The binder covered a patch of bacterial GDP-mannose pyrophosphatase where an aspartate-rich loop runs into a helix bearing two arginines, with hydrophobic strand residues alongside.

Target sequence: MVKKWQILHSERLGNYRVFTVRQDTCRSPRSGQEHTFFVIEGTEWTNIIPITEDGHVVMIEQFRHGVQAVTLEVPGGMIDADDASPVAAARRELLEETGYEAEELIPLGVAAPNPAIQNNRCHTFLARPARQVRRQDLDSAEDIHIRLVPLADIPGLIADGSISHALVIVAFHWYHLFEVGLIKR

Starting 70-residue minibinder: MRIVELTEEEFKALFKENFKKYHPQLPDADDEAIDEAFDRAIERAAGDDGDDIVLTYDEDNGYPDGRVRR

In silico complex, binder last:
Amino acid sequence: MVKKWQILHSERLGNYRVFTVRQDTCRSPRSGQEHTFFVIEGTEWTNIIPITEDGHVVMIEQFRHGVQAVTLEVPGGMIDADDASPVAAARRELLEETGYEAEELIPLGVAAPNPAIQNNRCHTFLARPARQVRRQDLDSAEDIHIRLVPLADIPGLIADGSISHALVIVAFHWYHLFEVGLIKR
Amino acid sequence: MRIVELTEEEFKALFKENFKKYHPQLPDADDEAIDEAFDRAIERAAGDDGDDIVLTYDEDNGYPDGRVRR
């Protein structure tokens, strides 16, 4: 069956602030031949589905440099060294990006964003009910617009491509599984 | 979720035990760096007002957390 490859040597090639590029020289368990692979090393990520008492999802719009487009997403961000854990980061990011909070954040699931080239995970939480307790507190590198989207509209927005971010689609898949009782947290 | 409240000492132990799991970008952090990160995490949870905080651990999902007591 498929086996783990042996890493013979690793070397960090560059540091680009929020990620590092690592080069691994690996031996195939099938052929014994050596091959080179590149891995993007980054922080753990988090995102949050915040649902208001009246059934709206607190979504955000922001410009994403990677695809050069504005995307409709849920709040989230990178976990930094001063966050005790993914749930602490999720609470902080939700508050900073939207001004919303919830008493309890329920873990929904953990996904690998791109296991072919990235070594990190995205931790997804549910915040329900979410209430706005202050204004957004954005840093200078952020430009985020809040959109309240009826929860019932989400499947249609995914189906027509208005929501295209893979981790956002996965977050709502986790949410569906949780709501129908197929996962318990 | 099985949320338990912790003393600061108990929370610090879990913070340090889980540090590299949740901060894989800092694989070379030594005990001193982790202690400094812990102090900053406590300050962040308490905020500038010095609010009372609660330190918790989700035993089912492995998440330590600090937040203002409500």

All structures and binding changes here were computed predictions, not laboratory measurements.

At the start, the binder's F11, F15 and Y22 lay along target A84 to P86, while its H23, R40 and R44 met the acidic loop, D80 to D83. On the binder's third strand, Y63, P64 and D65 contacted the target between S85 and R91. Each step edited the parent, meaning the best design so far.

## Step 1: N61S/P64L

N61S/P64L left predicted binding about the same. In a binder loop, serine touched target P107 as asparagine had, and L64 kept the backbone hydrogen bond to target S85 while losing proline's packing there. Binder M1 lost its contacts with target I106 and R185. Neither edit was kept.

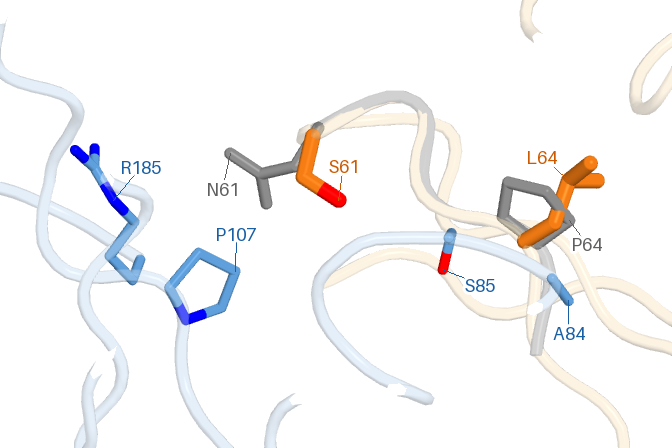
N61S/P64L near target A84, S85, P107 and R185, with old side chains gray, new ones orange and target residues blue. The close-ups each come from a single predicted structure, whose polar contacts are dashed; the text counts only contacts that most of the models share.

## Step 2: P64L

P64L alone also made little difference to predicted affinity and was set aside. Again the backbone bond to target S85 survived without the packing, suggesting that the proline ring was dispensable here.

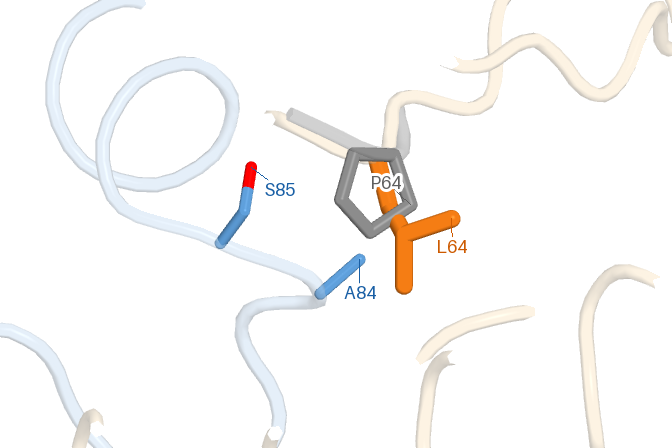
P64L beside target A84 and S85.

## Step 3: Y22V/P27E

With Y22V/P27E, predicted binding was far weaker. In the parent, Y22 of the first helix rested on target S85 and P86, while P27 only grazed target R12. The variant could not be placed reliably. A smaller side chain at 22 or a looser loop at 27 might have been responsible.

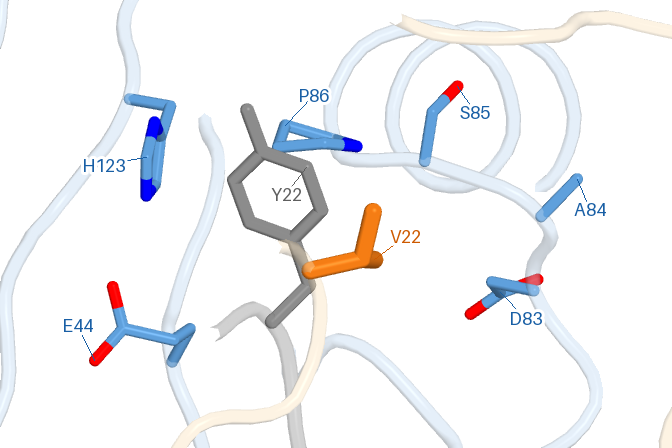
Y22V with target E44, D83 to P86 and H123.

## Step 4: K21R/N61L

K21R/N61L was expected to reduce affinity sharply. Binder K21 had scarcely reached target E44, and N61 had leaned on target P107. No dependable complex emerged, and these modest contacts did not explain so large a loss.

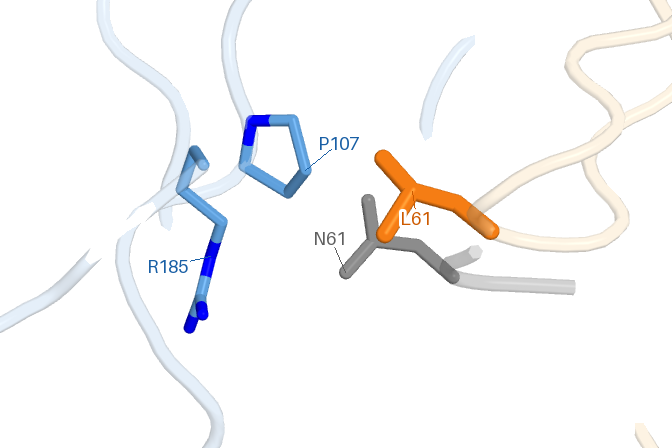
N61L near target P107 and R185.

## Step 5: F11Y/H23W

F11Y/H23W gave much weaker predicted binding. Binder F11 had contacted target A84, and H23 had hydrogen-bonded to the backbone of target D80 while lying against A81. The new binding position was uncertain. Tryptophan may have crowded the loop, although the added hydroxyl at 11 could also have mattered.

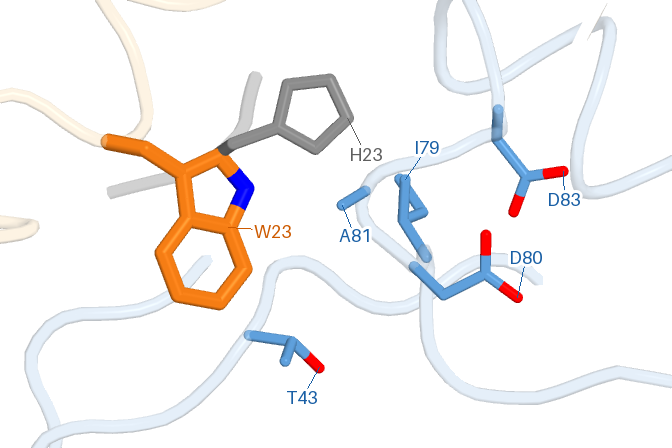
H23W laid onto the parent's pose, near target T43, D80, A81 and D83.

## Step 6: A41N/D49Y

A41N/D49Y was expected to enhance affinity, and it became the parent. Both edits lay in the binder's second helix. Where alanine had hardly reached target D82, N41 hydrogen-bonded to its backbone. D49 had lacked a steady partner, whereas Y49 set its ring against target L95.

Binder P64 also gained contact with target A84, though some contacts disappeared, including Y63's hydrogen bond to target H123. The new polar bond and hydrophobic packing both plausibly helped, but their contributions were not separated.

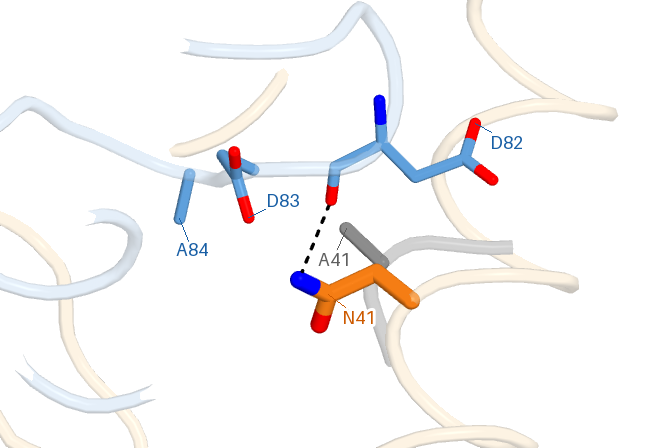
A41N beside target D82, D83 and A84.

## Step 7: R44Q

Predicted binding became far weaker with R44Q. From the second helix, arginine had formed salt bridges with target D80 and D83, despite the nearby positive charge of target R92. Neutral glutamine merely brushed target R92 and E96. The salt bridges apparently outweighed any repulsion.

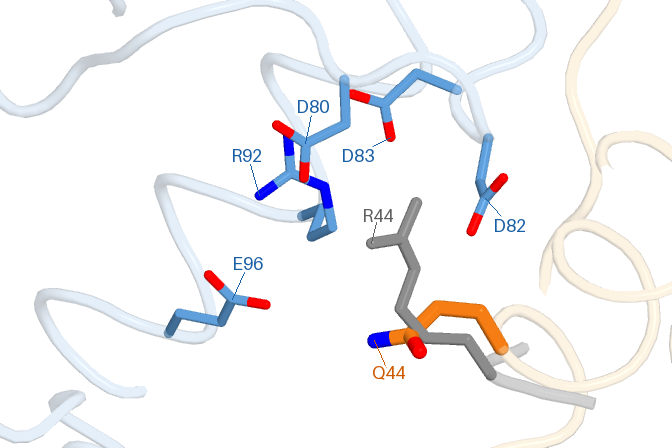
R44Q among target D80, D82, D83, R92 and E96.

## Step 8: F15W

F15W was expected to reduce affinity greatly. Phenylalanine in the first helix had sat on target A84, and tryptophan spread onto D82 and D83 as well. The extra contact brought no benefit, perhaps because a bulky ring suited these charged residues poorly.

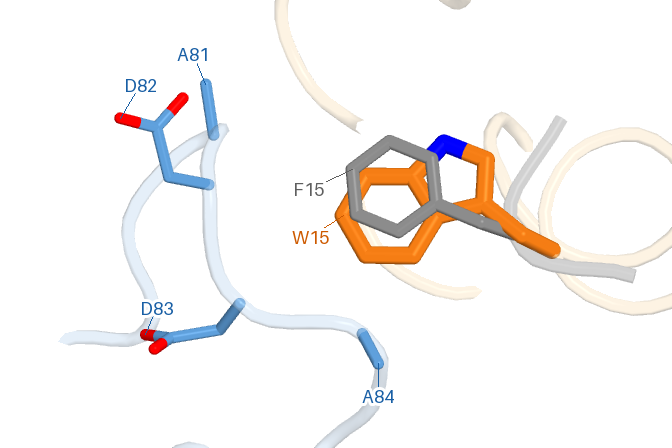
F15W against target A81 to A84.

## Step 9: A37F/R44Y

For A37F/R44Y, predicted binding was much weaker. Binder A37 had been just within reach of target A81 and D82, and R44 had paired with D80 and D83. Although the variant had no trustworthy placement, losing the positive charge was a likely cause, as with R44Q. Bulk at 37 may have added to it.

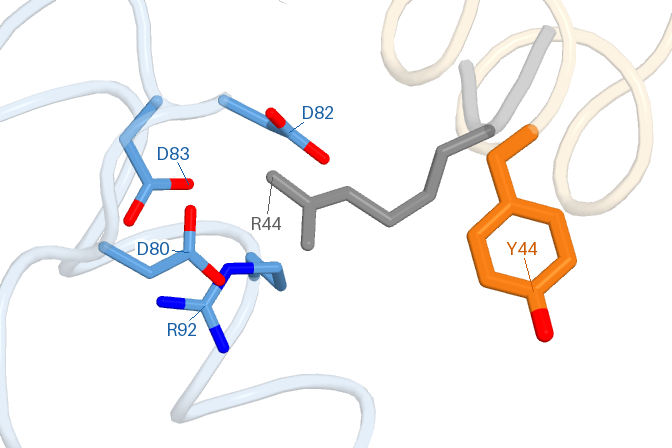
R44Y laid onto the parent's pose, among target D80, D82, D83 and R92.

## Step 10: P64D

P64D made predicted binding far weaker. Aspartate retained the backbone bond to target S85 but lost proline's packing on A84 and S85, and binder R70 lost a salt bridge to target E101. Since leucine had been tolerated in the earlier parent, negative charge near the acidic loop seemed a likelier problem than the missing ring.

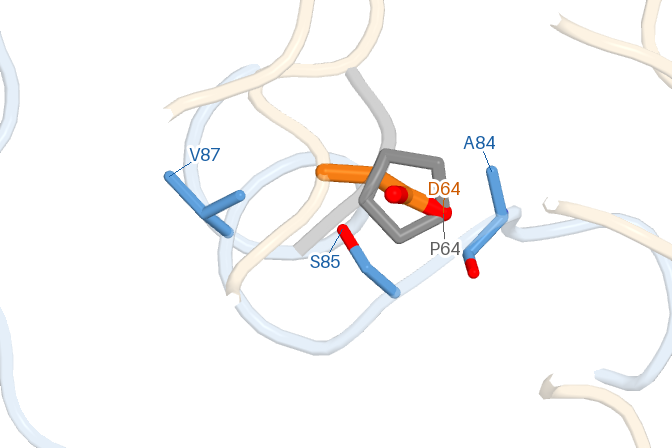
P64D near target A84, S85 and V87.

## Step 11: A37R/D65V

A37R/D65V was expected to reduce affinity severely. Binder A37 had only skimmed the acidic loop, whereas D65 had touched target V87 and A88 and formed a salt bridge with R91. Valine could not supply that charge, but with two edits and no reliable complex, the cause remained open.

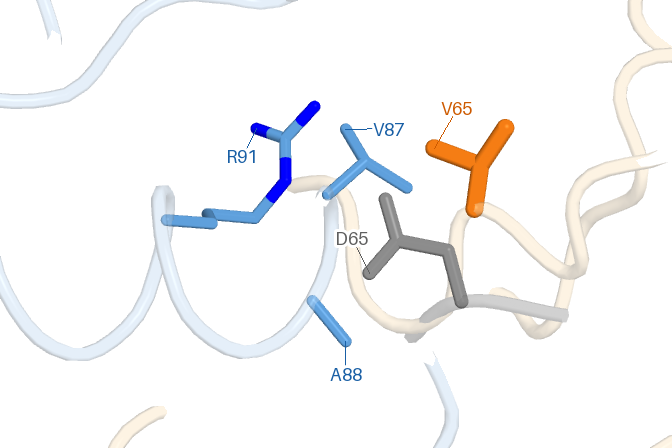
D65V beside target V87, A88 and R91.

## Step 12: F15K/G66Y

Much weaker predicted binding followed F15K/G66Y. Lysine exchanged F15's packing on target A84 for hydrogen bonds to the backbone of A81 and D83. Binder G66 had lightly touched target R91, while Y66 lay on A84. Binder Y22 and H23 also changed contacts, suggesting a rearrangement whose cost the new bonds did not repay.

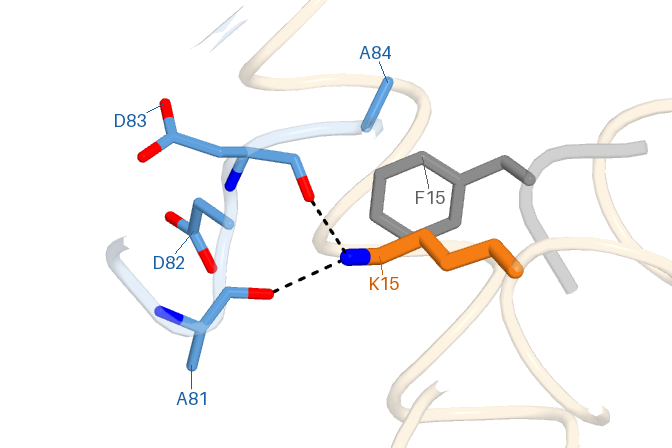
F15K with target A81 to A84.

## Step 13: F19Y

With F19Y, predicted binding was far stronger, and the edit joined A41N/D49Y in the parent. Phenylalanine in the first helix had rested against target A81. Tyrosine preserved that contact and added a hydrogen bond to the A81 backbone. The gain probably came from placing a hydroxyl on a ring already well positioned.

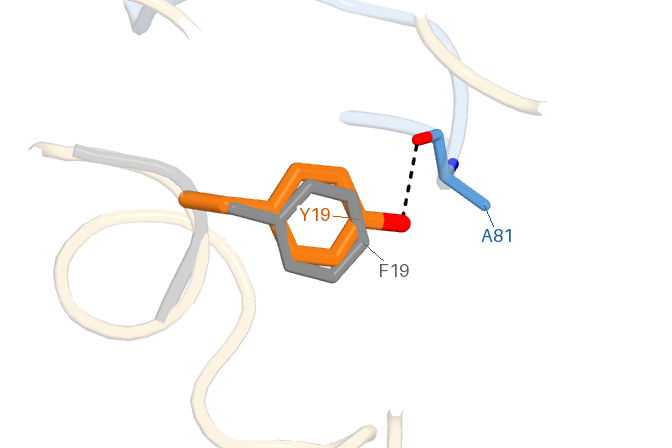
F19Y beside target A81.

## Step 14: Y22V/P64L

Y22V/P64L left predicted affinity essentially unchanged, so the parent stayed. Binder position 22 shifted from target S85 and P86 to A84 and S85. L64 kept the A84 contact and the backbone bond to S85, but no longer packed against S85. A new salt bridge from binder R67 to target E103 may have offset the losses.

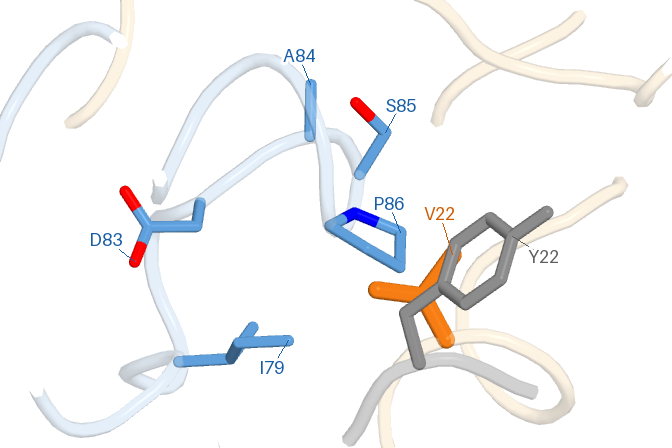
Y22V near target I79 and D83 to P86.

## Step 15: D48N/N61T

D48N/N61T was expected to reduce affinity. In the second helix, N48 still touched target L95 and hydrogen-bonded to R134, though no longer through its own backbone. Binder position 61 remained marginal to target P107. Removing a negative charge near R134 may have hurt, but neither edit was tested alone.

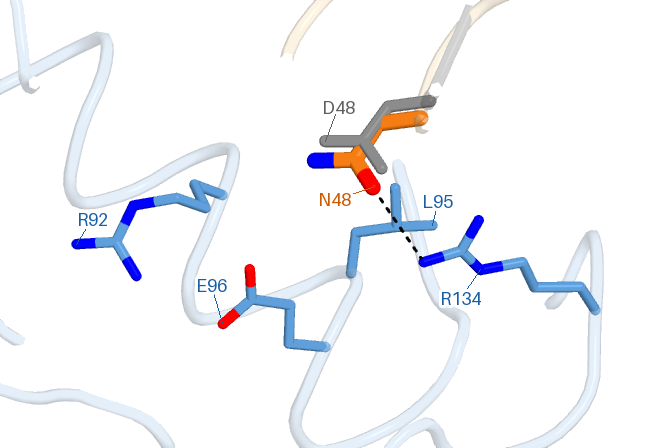
D48N among target R92, L95, E96 and R134.

## Step 16: D65H

Predicted binding was far weaker after D65H. Histidine stayed against target V87 but lost the A88 contact and the salt bridge to R91. Together with step 11, this suggested that the binder needed an acidic side chain here.

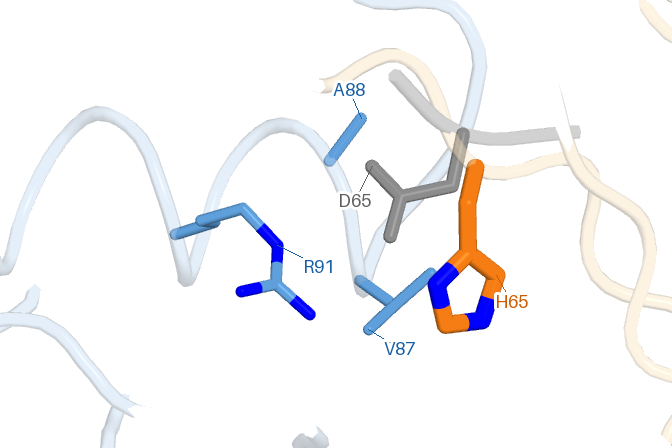
D65H beside target V87, A88 and R91.

## Step 17: Y22V

Y22V alone was expected to reduce affinity greatly. Valine still contacted target S85 and P86 and added A84, so local contacts did not explain the drop. Elsewhere, binder Y49, Y63 and M1 lost packing on target R91, V87 and P107, respectively. The same parent had tolerated Y22V alongside P64L, implying that the two positions were coupled.

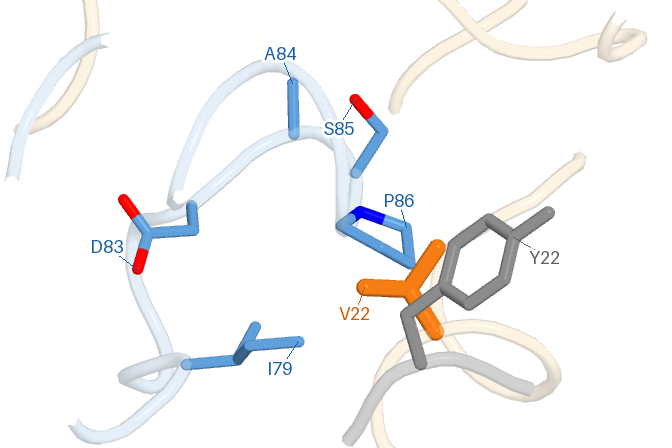
Y22V with target I79 and D83 to P86.

## The final design and its interface

The best design came from step 13 and carried F19Y/A41N/D49Y, with far stronger predicted binding than the start.

Final sequence: MRIVELTEEEFKALFKENYKKYHPQLPDADDEAIDEAFDRNIERAAGDYGDDIVLTYDEDNGYPDGRVRR

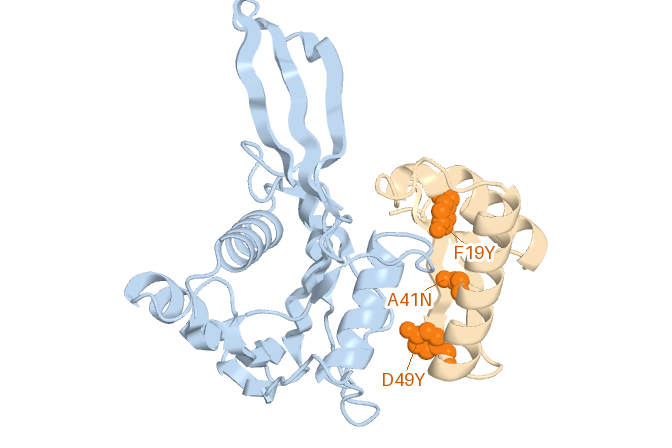
The final complex, with the target pale blue, the binder pale orange and side chains changed from the start as orange spheres.

At the target's acidic loop, the predictions favored positive charge and hydrogen bonds to the backbone. Binder R44 paired with D80 and D83, and the unedited R40 with D82, while binder Y19, H23 and N41 bonded to the loop's backbone. Of the retained edits, only F19Y was shown to help on its own.

Along the target's helix, they favored an acid at binder position 65 facing R91 and, together with N41, tyrosine at 49 against L95. Between loop and helix, the binder's F15, Y22, Y63 and P64 supplied rings that covered target A84 to V87.

The predictions argued against removing the charge at binder position 44 or 65, placing aspartate at 64, enlarging F15 to tryptophan, or shrinking Y22 to valine without leucine at 64.